Q: The target is the thiamine biosynthesis protein ThiS from Dyella: MGGRARRCRCIARRRAGRCLRQRPSGRVPALRECPMKVRINLFGALRDADASGYIELEVPEPCTIGELRELLRDHLRTYAPHISVGLVQRSAFASNDEILHNHRLLPEHGQIAILPPVSGG

The starting nanobody, numbered sequentially along its chain, is: QVQLAESGGGLVQPGGSLRLSCSASGGFDGILLTGWYRQAPGKQRELVASIFSNGGGATNYADSVKGRFTISRDNVEKRVYLEMNNLKPEDTAVYYCNALYDYRFYWGQGTQVTVSS

In silico complex, binder last:
């Protein structure tokens, strides 16, 4: 792990309940030890969650869209409690060229959009 | 439905500049994300730059074009532009725009950019 911002190096200083599974004894568990930054661009009603128009989170690498959805819900519960949990659950995630369902992995470049329900909604 | 059209491609010498334009046949205001991609012969299509329509207008660039290319969105002219400066032979490719509209991605037909002496 000689890399820098681009190398995945999750250090034990992260708590054992987060992206680490081992005790914080200096050991780095498997692939889920390396946090990455993800930028979630907000649209529609979700823009009210952050005046900047996006939310940045540190997530394990790899991270599924389903896991990201739960981390976002946890974030909003603390920092934007006026946003309905149901809204996040009904929203879709998109990369630069496709809609990403819950089982898919986050793009490596760390940018994604969250799209609230349209029409009927 | 949205139909995208690229324009502005051509032949240019190394170090030159081109400005690509992506227009939509309708629904421009509903486009949430636009990207420019390129595909060189024998290579996979790659993202060059993207821009979100949200208030932040966040952009993303491939490492190979940072500092040389600029993506922008013009809400008056209803176009997304890719301004390409200091062009290199390795920038030679067909350039495509895409757009996220109504939970779907739409693609243009492409415009050729050739950088050659």
């Amino acid at each position: 792990m000689g890399g820098r911002a681009r190398r995945c190096r999750c250090i034990a200083r992260r708590r054992a309940g987060r992206c680490l599974r081992q005790r914080p004894s200096g050991r780095v568990p498997a692939l889920r030890e390396c946090p990455m930054k993800v930028r979630i661009n907000l649209f529609g009603a979700l823009r009210d969650a952050d005046a900047s128009g996006y939310i940045e989170l540190e997530v394990p690498e790899p991270c599924t869209i389903g896991e990201l959805r739960e981390l976002l819900r946890d974030h909003l519960r603390t920092y934007a409690p006026h946003i309905s949990v149901g809204l996040v659950q009904r929203s879709a995630f998109a990369s630069n060229d496709e809609i990403l369902h819950n089982h898919r992995l986050l793009p490596e470049h760390g940018q994604i959009a969250i799209l609230p329900p349209v029409s009927g909604g | 439905q949205v139909q995208l059209a690229e324009s502005g491609g051509g032949l240019v010498q190394p170090g030159g500049s081109l400005r690509l334009s992506c227009s939509a046949s309708g629904g421009f205001d509903g486009i949430l994300l636009t990207g420019w991609y390129r595909q060189a012969p024998g290579k996979q299509r790659e993202l060059v730059a993207s821009i979100f329509s949200n208030g932040g207008g966040a952009t993303n660039y491939a490492d190979s074009v940072k500092g040389r290319f600029t993506i922008s969105r013009d809400n008056v002219e209803k176009r997304v532009y890719l301004e390409m400066n200091n062009l290199k032979p390795e920038d030679t490719a067909v350039y495509y725009c895409n757009a996220l509209y109504d939970y779907r991605f739409y693609w243009g037909q492409g415009t050729q950019v050739t950088v050659s002496s």

A: Every structure and outcome here is a computed prediction, and none is a measurement.

Q: Is the nanobody mutant with N98R and Y103V predicted to bind worse than the starting design?

A: Yes, worse. In CDR3, N98 hydrogen-bonds to the backbone of target N96, while Y103 lies against target A92, L115 and V118 and bonds to the backbone of L115 and P116. The mutant has no reliable pose, and neither swap can be blamed alone.

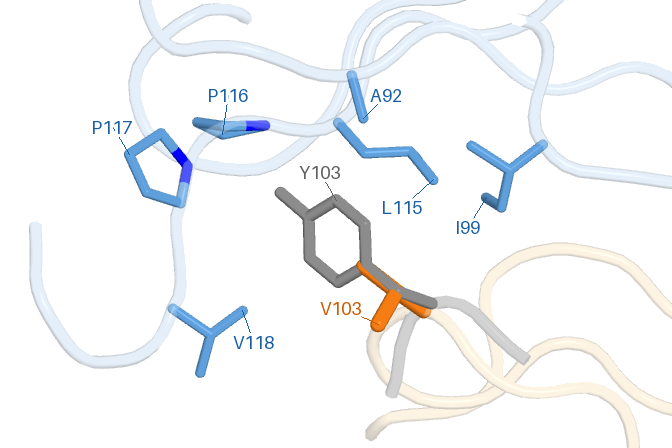
Y103V near target A92, L115 and V118, with the old side chain gray, the new one orange and target residues blue. Only one of the repeated predictions is pictured each time, with dashes for its possible hydrogen bonds; the text follows the consensus of the predictions, so the two can differ.

Q: Does S50R enhance predicted binding?

A: No, it reduces it. The small S50 in CDR2 hydrogen-bonds to target N96. Arginine probably needs more room than that spot offers, and no convincing complex emerges.

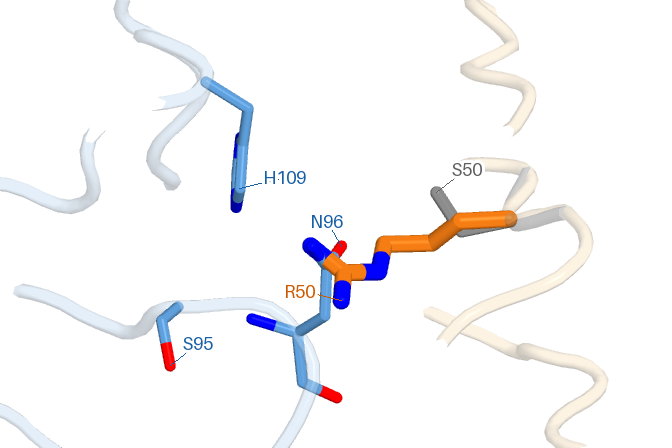
S50R, overlaid on the earlier pose, near target S95, N96 and H109.

Q: Would ordering N54Y with A58W give me a better binder?

A: No, a worse one is predicted. In CDR2, N54 rests on target F43, and A58 grazes target R39 and N41. Two added aromatic side chains may crowd the loop, and the placement becomes uncertain.

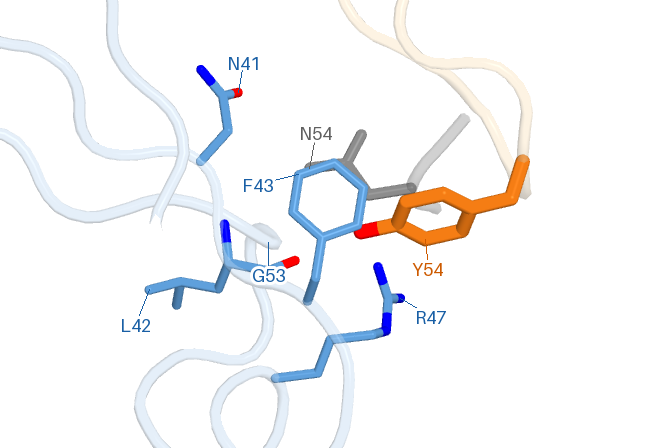
N54Y, overlaid on the earlier pose, near target N41 and F43.

Q: Is A58G with Y103S expected to increase affinity?

A: Yes, an increase is expected, and this mutant becomes the incumbent. G58 skims target R39 and Q111, while S103 gives up the tyrosine's packing and hydrogen bonds, only brushing target L115 and G120. Elsewhere, binder N54 gains packing and a hydrogen bond with target N41, and framework W107 meets target D97. Smaller side chains may let the nanobody settle differently, though neither swap is isolated.

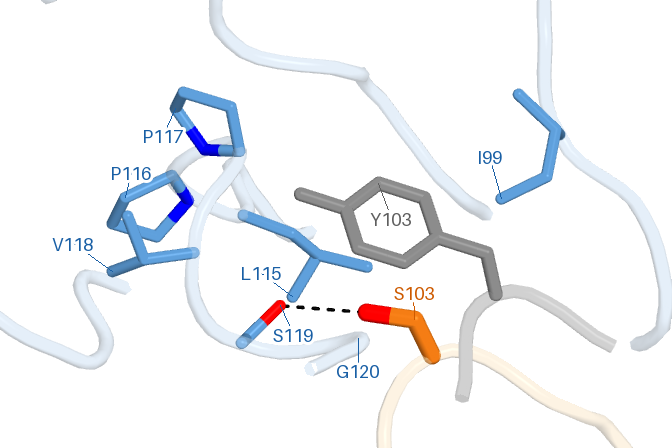
Y103S near target L115, V118 and G120.

Q: How would you characterise the impact of G58Y with D102H on the bound state?

A: It is strongly destabilised in the prediction, with no dependable pose. G58 sits close to target R39 and Q111, and D102 in CDR3 grazes the target's tail, S119 to G121. A ring may not fit at 58, though the histidine could also contribute.

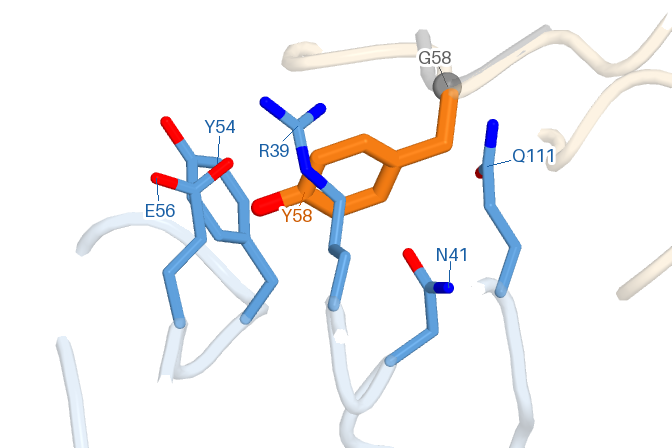
G58Y, overlaid on the earlier pose, near target R39, N41 and Q111.

Q: Is S53P with S103D predicted to bind worse than the incumbent?

A: Yes, far worse, and its placement is uncertain. S53 in CDR2 only brushes target F43, as S103 does target L115 and G120. Proline could distort CDR2, or aspartate could bring charge too near the greasy L115.

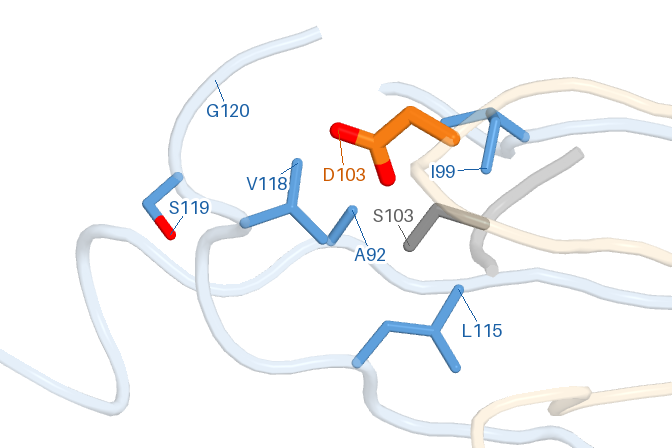
S103D near target L115, V118 and G120.

Q: Does L32A with G55L enhance modelled binding?

A: Yes, it does, and both swaps join the incumbent. In CDR1, alanine keeps the leucine's contact with target F43 using less bulk. In CDR2, G55 only grazes target S52, whereas L55 reaches lightly along target A51 to Y54. Framework N60 also gains a hydrogen bond to target H109. Either swap could be responsible.

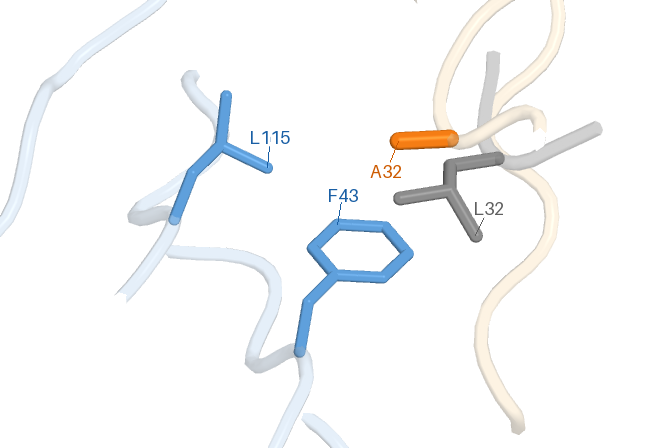
L32A near target F43 and L115.

Q: Would ordering S53F give me a better binder than I have now?

A: Yes, a better one is predicted, and it becomes the incumbent. This swap stands alone, so the credit is its own. Yet phenylalanine, like serine, makes only glancing contact with target F43, so its contacts do not explain the gain.

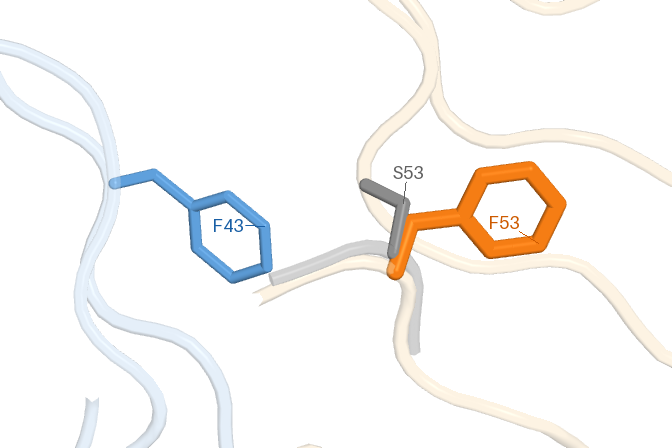
S53F near target F43.

Q: Is A32T with F105L expected to increase affinity?

A: No, a large decrease is expected, with no trustworthy pose. A32 rests against target F43, and F105 in CDR3 covers target N96, D97 and E98. Threonine adds a polar branch beside an aromatic ring, while leucine lacks phenylalanine's broad, flat face. Either might matter.

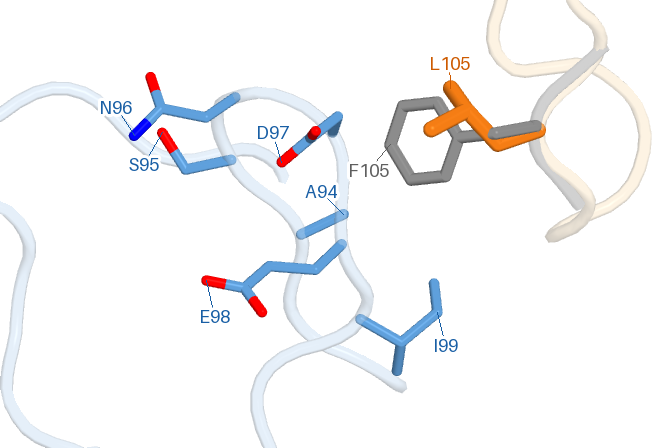
F105L, overlaid on the earlier pose, near target N96, D97 and E98.

Q: What do G56I and T59N together do to the bound state?

A: They are predicted to destabilise it greatly, leaving the pose unresolved. These CDR2 residues hydrogen-bond through their backbones, G56 to target R39 and T59 to target Q111. Such bonds depend on loop shape, which replacing a flexible glycine with branched isoleucine could upset, although T59N may share the blame.

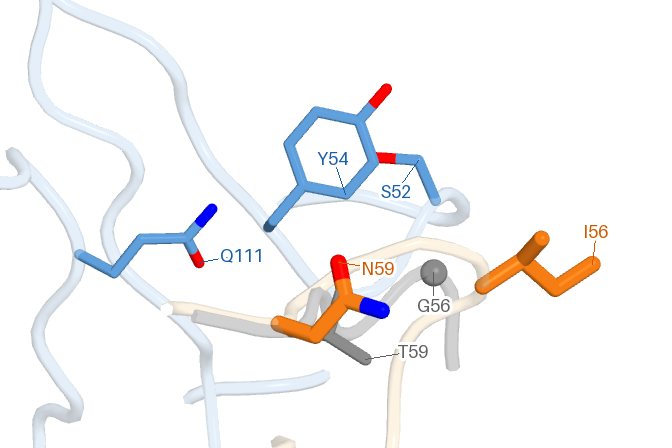
G56I and T59N near target S52, Y54 and Q111.

Q: Is G58P with D102L predicted to bind worse than the incumbent?

A: Yes, worse. Light touches become real packing, for P58 against target R39, N41 and Q111, and for L102 against target V118. But binder L55 loses its packing against target S52, and binder N60 loses a hydrogen bond to target Q111, both present in the incumbent. The local gains seem to come at the neighbours' expense.

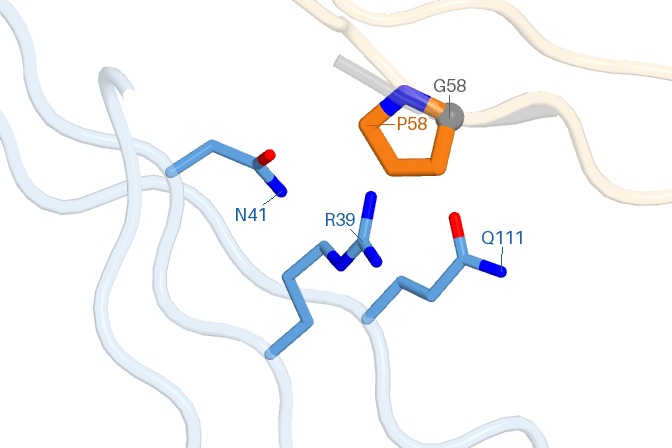
G58P near target R39, N41 and Q111.

Q: Does A32T with G58L enhance predicted binding?

A: No, it reduces it sharply, and no credible complex forms. Both swaps enlarge small residues facing the target, A32 at target F43 and G58 at target R39, N41 and Q111. Crowding at either site is plausible.

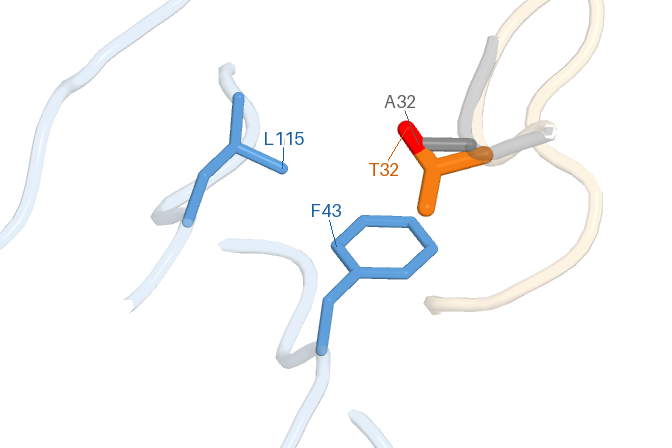
A32T, overlaid on the earlier pose, near target F43 and L115.

Q: Would ordering N54F with L55G give me a better binder?

A: No, a much worse one is predicted, without a reliable pose. N54 lies against target N41 and F43 and hydrogen-bonds to N41 and the backbone of target G53. Phenylalanine's side chain cannot make those bonds, and glycine removes the leucine that leans on target S52.

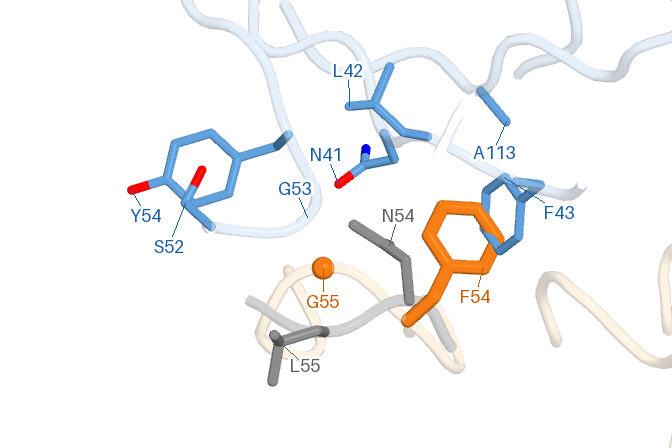
N54F and L55G, overlaid on the earlier pose, near target N41, F43, S52 and G53.

Q: Is L33W expected to increase affinity?

A: No, a large decrease is expected. L33 in CDR1 nestles against target S95. The mutant cannot be placed with confidence, which suggests tryptophan is too large for that space.

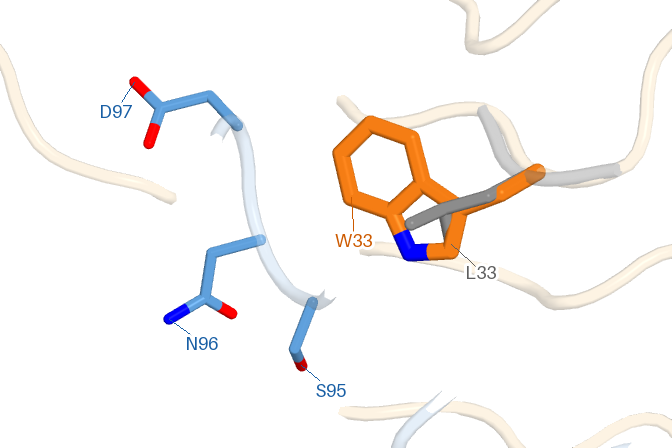
L33W, overlaid on the earlier pose, near target S95, N96 and D97.

Q: How would you characterise the impact of D102E on the bound state?

A: It is essentially unaltered in the prediction, so the incumbent keeps D102. The longer glutamate retains the charge and turns a faint touch on target V118 into packing, but that extra contact brings no evident benefit.

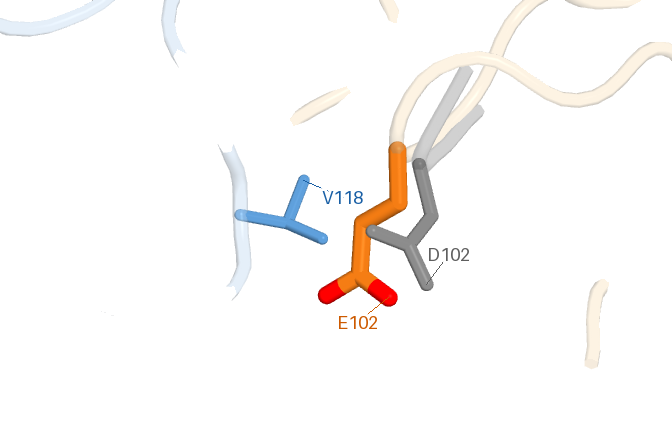
D102E near target V118.

Q: Is A32L with N98Y predicted to bind worse than the incumbent?

A: Yes, far worse, with no settled pose. A32 contacts target F43, and N98 now only skims target N96 and D97. Leucine at 32 is compatible with the starting pose, which casts suspicion on the tyrosine, but the changes since then may have left leucine less room.

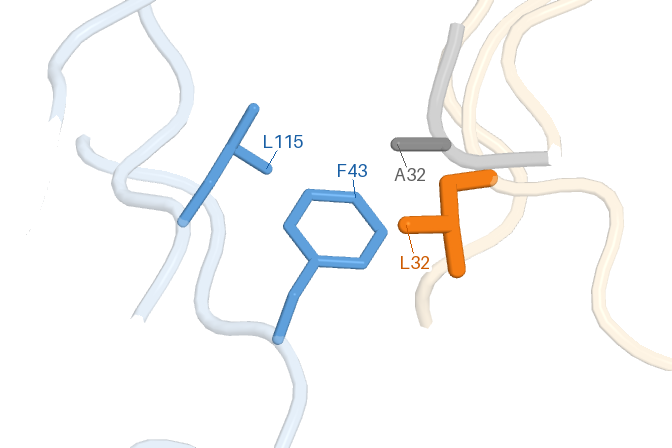
A32L near target F43 and L115.

Q: Does L33Y with L55I enhance modelled binding?

A: No, it reduces it greatly, and the nanobody adopts a different pose. L33 and L55 contact target S95 and S52, whereas Y33 and I55 meet target P60 and E70. As with tryptophan, a ring at 33 may not fit the original site, though isoleucine's role is unresolved.

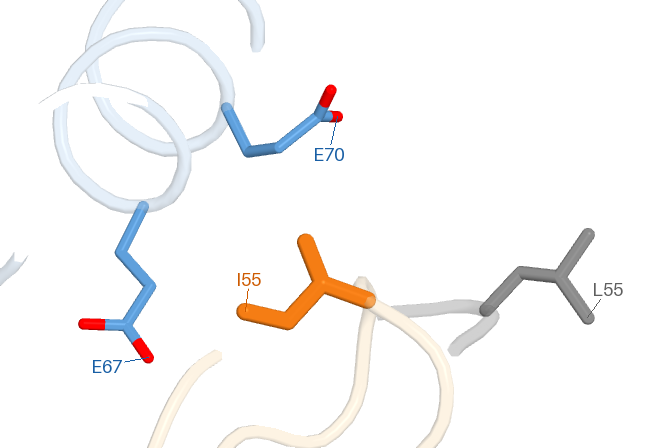
L55I, with the earlier binder overlaid on the mutant's pose, near target E67 and E70.

Q: Would ordering A32V with F105N give me a better binder?

A: No, a far worse one is predicted, and its pose is uncertain. Valine adds a branch beside target F43, and asparagine removes the ring covering target N96 to E98. Both mutants that replace F105 fare badly, but both also enlarge A32, so the causes remain entangled.

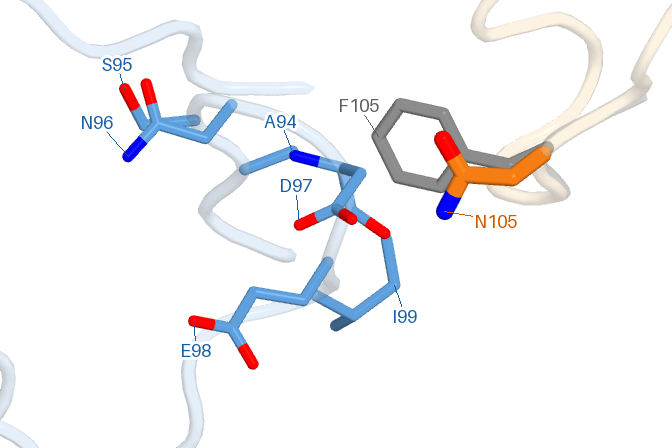
F105N, overlaid on the earlier pose, near target N96, D97 and E98.

Q: Which design comes out best overall?

A: The one carrying L32A, S53F, G55L, A58G and Y103S. It has a confidently modelled interface and is predicted to bind far better than the start.

Its sequence is: QVQLAESGGGLVQPGGSLRLSCSASGGFDGIALTGWYRQAPGKQRELVASIFFNLGGGTNYADSVKGRFTISRDNVEKRVYLEMNNLKPEDTAVYYCNALYDSRFYWGQGTQVTVSS

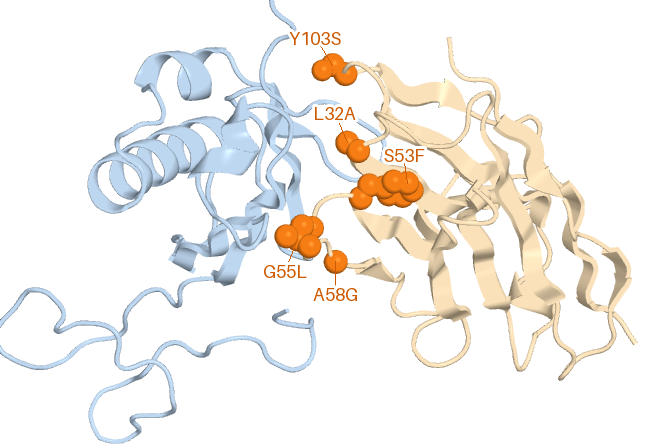
The final complex, with the target pale blue, the binder pale orange and side chains that differ from the start as orange spheres.

Q: What does this target want from a binder?

A: The predictions favor a close-fitting CDR2 against the target's strands. Binder F52 supplies an aromatic face for target N41 and Q111 to A113, N54 a compact amide for target N41 and G53, and L55 an aliphatic contact with target S52. The backbones of binder G56 and T59 bond to target R39 and Q111, with binder N60 also bonding to Q111. Phenylalanine is preferred to serine at binder position 53.

On the target's S95 to E98 loop, they favor keeping the binder's medium-sized L33 and aromatic Y37, F105 and W107, while binder L100 covers target L115. Several of these residues are never varied, so their case rests on contacts alone.

They also favor small binder residues at 32, 50, 58 and 103, and accept either acidic residue at 102. The changes to avoid are arginine at 50, rings at 33 or 54, bulk at 32, 58 or 98, and disturbances to the CDR2 backbone, although most of that evidence comes from paired swaps. Extra contact alone does not ensure better predicted binding.